The target was a GAF domain-containing protein from Chitinibacteraceae, possibly a single domain of the full protein.

Target sequence: MLSPELPANEIDRIATLQRLQLLDTPPDPVFNELIEYAASALEVPHALISIVDETRQWFKASSLPGMDQTGRDISFCAHAILNPTELMEVEDALLDARFWDNPLVIGEPHIRFYAGAPIVLSNGHAIGTVCVIDTKPHALTEEQAMILRALAQIAAGEIERQYPPEPLAH

The site was a mostly helical surface, where hydrophobic side chains lay among several glutamates. The binder was an 84-residue minibinder.

Starting sequence: DEEEEELIEEIREKLKKMSKKHLKRLLRLVRRLFGDPDVDDDDDDDVEELIEEILRIVRDSPPDQRLVFIIFARFFARKYPRRQ

Computed backbone of the complex, before any changes:
């Protein structure tokens, strides 16, 4: 298992994330609807909105039962945010040097396929991904990749609309 | 400008292939993320009214956002065709 590096601007990225007051908020139908579209469009069983915190990834939306977060060191999304302008696709995690022995691959949910599009805020920081996973190898079409990137762009806009960086009193 | 109208017509043709149910879902998504999120769907809207409202939001959006709308329209039309 290859632990993810930190982004170059990690201190500023975390400060941005904290000012949103997004972490540990209740489920929201808009984000649940976005991941439903992602799973359907990409023809995979599971989709998530994963927020990469300092030491964990926390799921703002998840179609995986019983999972609301994991450690950051095992997160695929923590690798994806290292390249904020790119979609990260892993066609088969068992064939990837970063992930072949990852706990999420060799144990539940037995990830084989991953694709994640970074959620990039207006200030340029990637706070997480809109991502999809499957227990079978898969490859996205160009259209499916465009859809996933578009959903991440929409998620970024909705996050900034609902969680502006200047929190309301109380 | 002429290329923009071709994109709008492509979107219109794809939206015509969708059920009313899915047009309402698409309109709600577009309003929440890019339009006026406080406007609710009207159950009395017919298919043509839903299509024209979606297209109005697309036309009012910045050009870089229109690709996102085309992607959504193509996805919805392909995955949720009107039953025949």

Every structure here, and every gain, loss or lack of change, was computed rather than measured. Each candidate was made from the best design so far, called the baseline. The first baseline could not be placed reliably on the target.

## Candidate 1

Leu33Met and Phe34Leu in binder helix 2 were combined with Phe72His in helix 4. None of the original residues had assignable contacts. Note re these mutations: together they weakened predicted affinity for the target. Placement stayed uncertain, and no single mutation could be blamed.

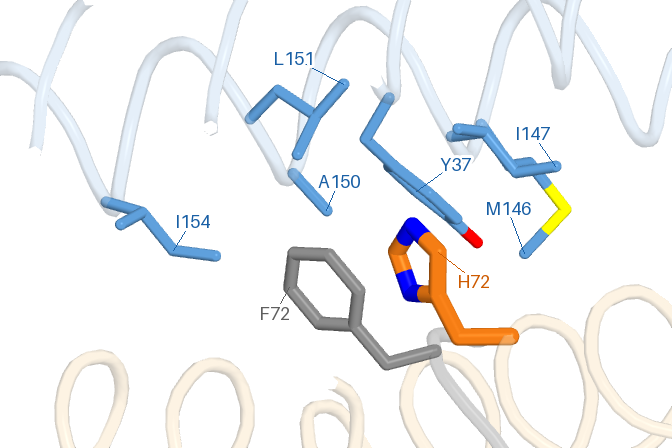
Phe72His with target residues including Ile147, Leu151 and Ile154, with the old side chain gray, the new one orange and the target's residues blue. The close-ups each come from a single predicted structure, whose polar contacts are dashed; the text follows the consensus of the predictions, so the two can differ.

## Candidate 2

Arg25Tyr in helix 2 came with Leu67Lys and Phe76Met in helix 4, all at positions with unknown partners. This variant, set against the baseline, was a weaker predicted binder. It had no dependable binding geometry to explain why.

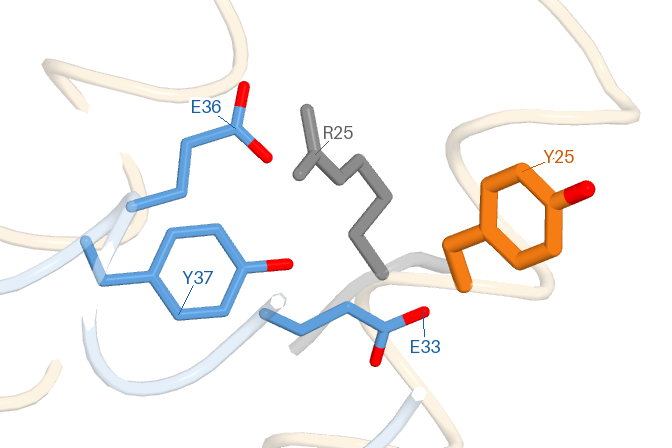
Arg25Tyr with target Glu33, Glu36 and Tyr37.

## Candidate 3

Ala73Val enlarged a small helix 4 residue with no established contacts. Once it was introduced, the design was predicted to bind neither more tightly nor more weakly. Placement remained unresolved, and alanine was kept.

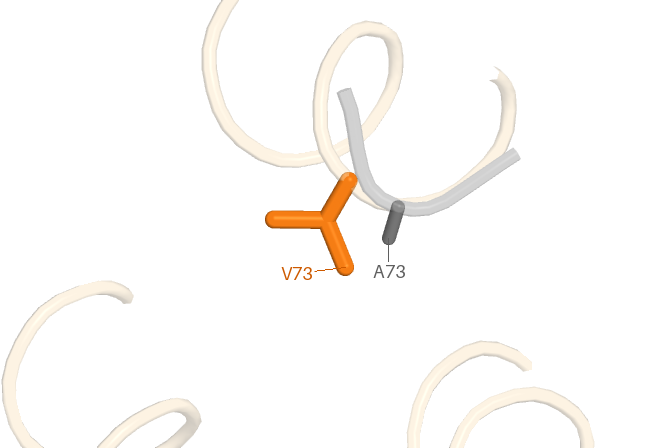
Ala73Val, with the old binder laid onto the new pose and no target residue near enough to draw.

## Candidate 4

Lys79Arg exchanged one positive side chain for another in helix 4, where the lysine had no known partner. Note re Lys79Arg: it lowered computed affinity. Keeping the charge was apparently not enough, though the uncertain model offered no explanation.

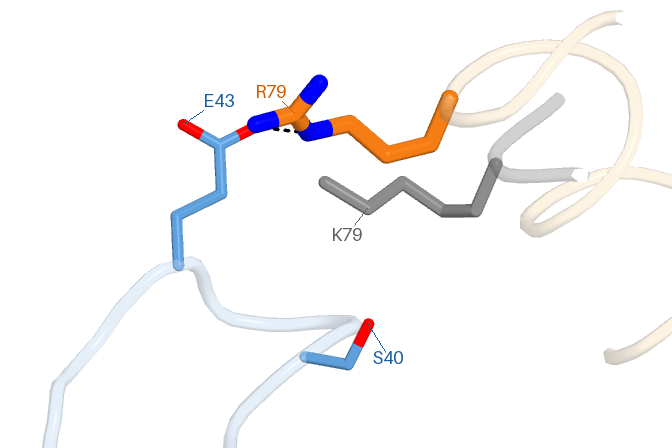
Lys79Arg with target Ser40 and Glu43.

## Candidate 5

Leu33Val shortened a helix 2 leucine whose contacts were still undefined. Set against the baseline, the variant was a weaker predicted binder. No reliable interface emerged, but valine's shorter reach or poorer fit to helices may have mattered.

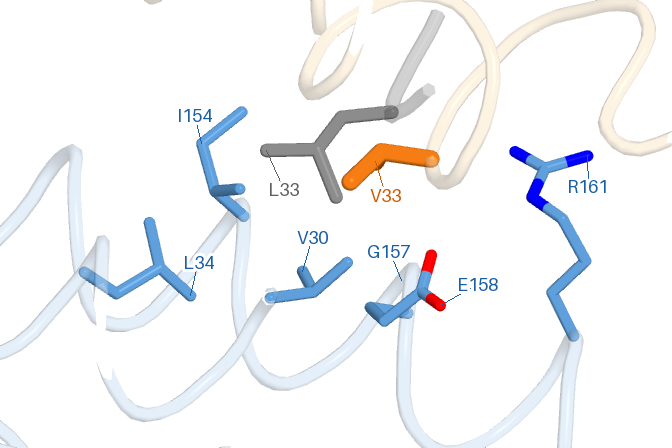
Leu33Val with target residues including Val30, Leu34 and Ile154.

## Candidate 6

Lys79Thr replaced the helix 4 lysine, still without an assigned partner, with a short neutral residue. Once it was introduced, modelled binding became weaker. The geometry was again too uncertain to show why lysine fared better than either replacement.

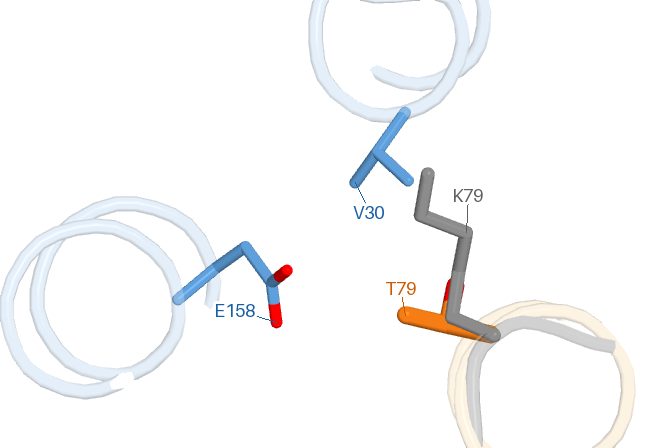
Lys79Thr with target Val30 and Glu158, the old binder laid onto the new pose.

## Candidate 7

Leu67Lys was tried alone, replacing a helix 4 leucine with no assignable contacts. Note re Leu67Lys: it improved predicted affinity and was carried forward.

The binder now took up a defined position, with Lys67 against target Met146. Lysine can pack through its hydrocarbon stem while leaving its charge in water, which may have favored this orientation. The same mutation had been part of candidate 2, suggesting that its companions there outweighed it.

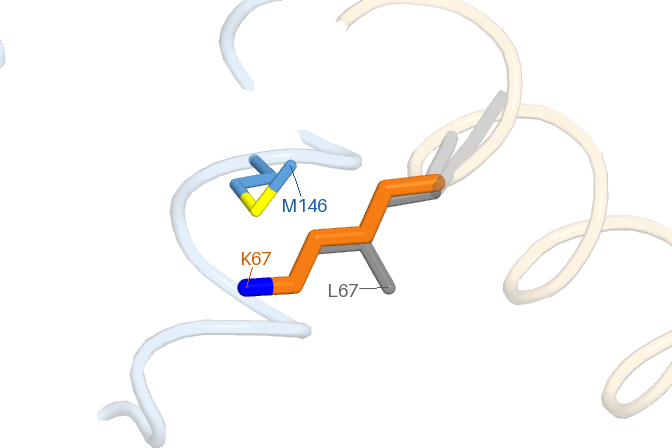
Leu67Lys with target Met146, the old binder laid onto the new pose.

## Candidate 8

Arg28Thr, Leu33Phe and Tyr80His were made together. In helix 2, Arg28 had formed a salt bridge with target Glu33, and Leu33 had rested on target Gln153 and Ile154. Loop residue Tyr80 had grazed target Tyr37.

Compared with the baseline, the variant was a weaker predicted binder, and its placement became uncertain. Removing the salt bridge was a plausible cause, but was not tested separately.

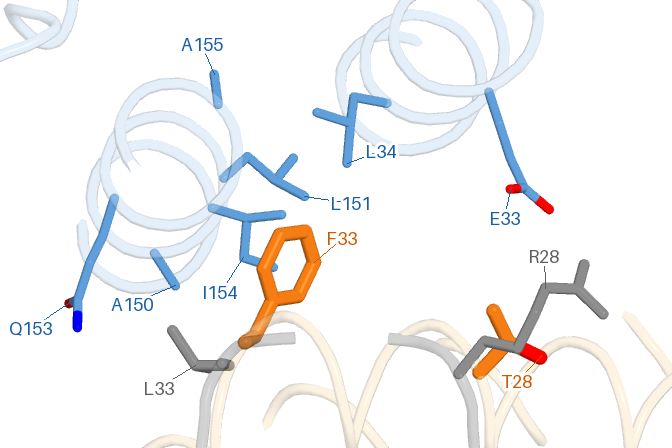
Leu33Phe and Arg28Thr with target residues including Glu33, Gln153 and Ile154, the variant laid onto the earlier pose.

## Candidate 9

Arg78His replaced a helix 4 arginine that had paired with target Glu43. With histidine introduced, the design was expected to bind more weakly.

His78 made no lasting contact, probably being too short and too weakly charged to hold the glutamate. Binder Arg25 and Arg32 also lost salt bridges to target Glu36 and Glu33, respectively, and Arg32 approached the like charge of target Arg161. Closer packing of binder Tyr80 on target Tyr37 did not compensate.

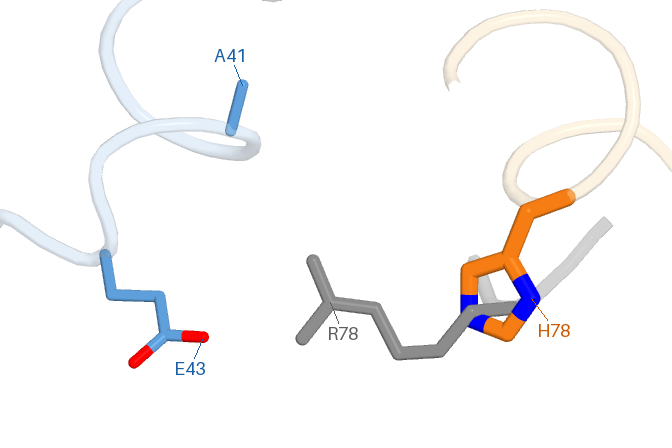
Arg78His with target Ala41 and Glu43.

## Candidate 10

Pro37Tyr changed a binder loop residue that had lain against target Arg161. Note re Pro37Tyr: it raised predicted affinity and joined the baseline.

The tyrosine kept that contact and also reached target Gly157 and Glu158. Its broad ring probably covered surface left accessible by glycine's lack of a side chain.

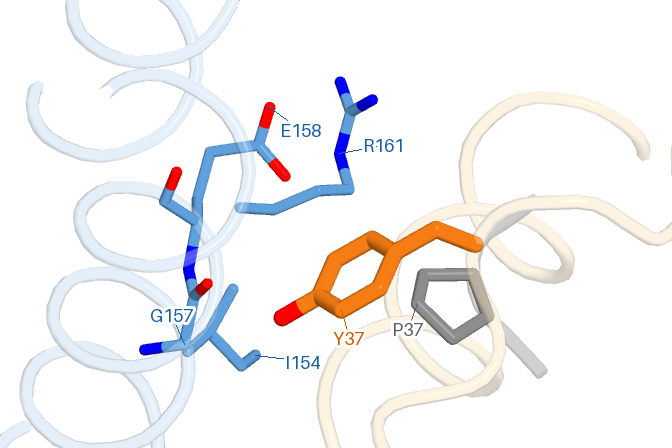
Pro37Tyr with target Ile154, Gly157, Glu158 and Arg161.

## Candidate 11

Leu33Tyr replaced the helix 2 leucine then touching target Ala150, Gln153 and Ile154. Set against the baseline, this variant was a stronger predicted binder, and it was adopted.

Tyr33 retained those contacts and added a backbone hydrogen bond with target Gln153, although binder Phe72 lost touch with target Ile147. Packing combined with hydrogen bonding probably explained the gain. Valine had offered less reach, while methionine and phenylalanine had appeared only alongside other mutations, leaving the value of the ring alone unsettled.

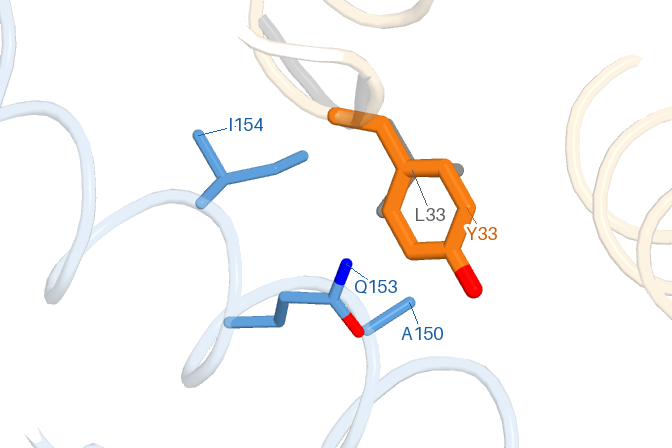
Leu33Tyr with target Ala150, Gln153 and Ile154.

## Candidate 12

Phe75Pro altered a helix 4 residue that had covered target Tyr37, Ser40 and Ala41. Once proline was introduced, the design became a far weaker predicted binder.

Pro75 reached only target Ala41. Binder Phe72 gained packing and a backbone hydrogen bond with target Tyr37, but helix 2 lost the links from Arg25 to target Glu36 and from Leu29 to target Ile154, plus the Tyr33 hydrogen bond. Proline likely both removed a broad packing surface and distorted its helix.

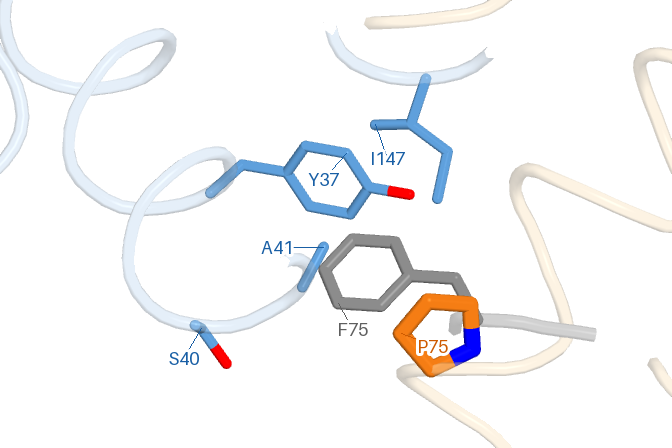
Phe75Pro with target Tyr37, Ser40, Ala41 and Ile147.

## Candidate 13

Arg25His replaced a helix 2 arginine that had bridged target Glu33 and Glu36. Note re Arg25His: it sharply weakened predicted affinity.

His25 only brushed target Glu33 and Tyr37, and binder Arg32 also lost its salt bridge with that glutamate. This acidic patch appeared to need arginine's length and charge, consistent with the loss in candidate 2, which carried tyrosine here.

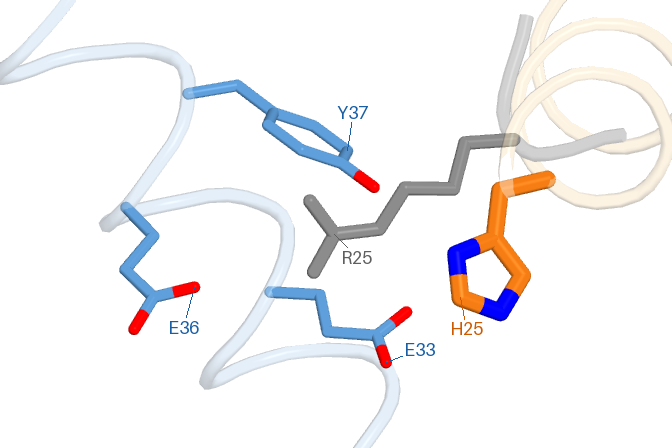
Arg25His with target Glu33, Glu36 and Tyr37.

## Candidate 14

Arg74Met changed the helix 4 arginine paired with target Glu143. Against the baseline, the variant was computed to be a weaker binder.

Met74 found no stable partner, suggesting that length without charge was insufficient. Binder Phe72 regained target Ile147, while binder Phe75 slipped off target Tyr37.

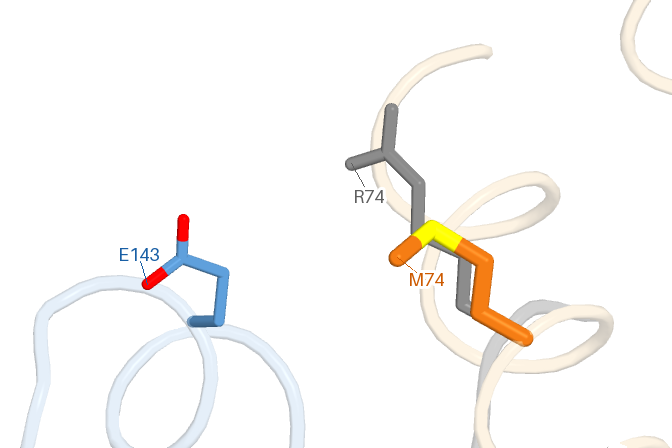
Arg74Met with target Glu143.

## Candidate 15

Glu4Val in helix 1, Ile71Ala in helix 4 and Arg82Lys in a loop were combined. Only Ile71 had made steady contacts, with target Glu143, Met146 and Ile147. Once these mutations were introduced, predicted binding became tighter, and all were kept.

Ala71 still touched target Glu143 and Ile147, while Val4 and Lys82 had no lasting partners. Binder Val68 gained contact with target Met146, Phe72 with target Ile147, and Arg78 re-formed its salt bridge with target Glu43. The smaller alanine may have let helix 4 settle closer, but its contribution was not isolated.

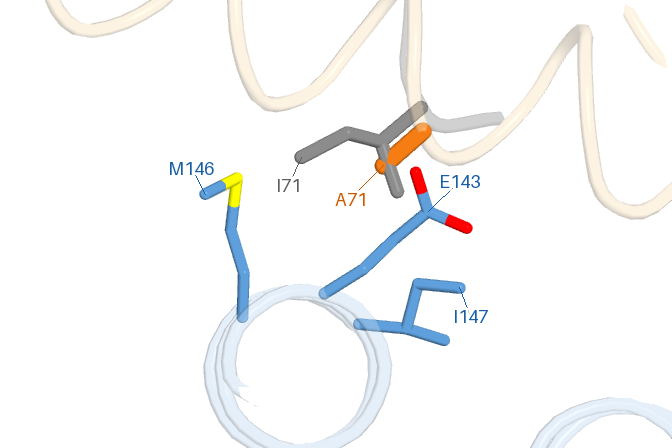
Ile71Ala with target Glu143, Met146 and Ile147.

## The resulting design

Candidate 15 was the best overall, carrying Glu4Val, Leu33Tyr, Pro37Tyr, Leu67Lys, Ile71Ala and Arg82Lys. It had a confidently modelled interface and was predicted to bind far better than the start.

Final sequence: DEEVEELIEEIREKLKKMSKKHLKRLLRLVRRYFGDYDVDDDDDDDVEELIEEILRIVRDSPPDQRKVFIAFARFFARKYPKRQ

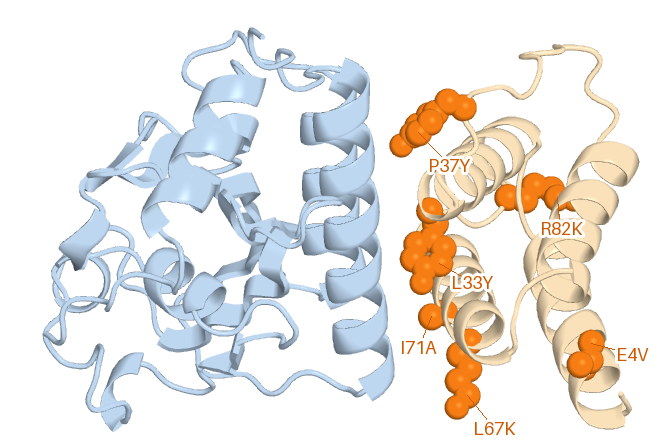
The final complex, with the target pale blue, the binder pale orange and side chains that differ from the start as orange spheres.

## What this target wanted

The predictions favored long, positive binder side chains facing the target's glutamates. Arg25, Arg28 and Arg32 met target Glu33, with Arg32 also reaching target Glu158. Arg74 paired with target Glu143, and Arg78 and Lys79 with target Glu43.

Between these charges, the models favored hydrophobic packing. Binder Phe72 lay on target Ile147, Ala150, Leu151 and Ile154, while binder Leu29, Phe75, Phe76 and Tyr80 gathered around target Tyr37. Tyrosines at binder positions 33 and 37 and lysine at 67 each helped individually, whereas alanine at 71 was supported only in combination.

The predictions disfavored valine at binder position 33, arginine or threonine at 79, and the loss of arginine at 74 or 78. The changes most to be avoided were histidine in place of Arg25 and proline in place of Phe75.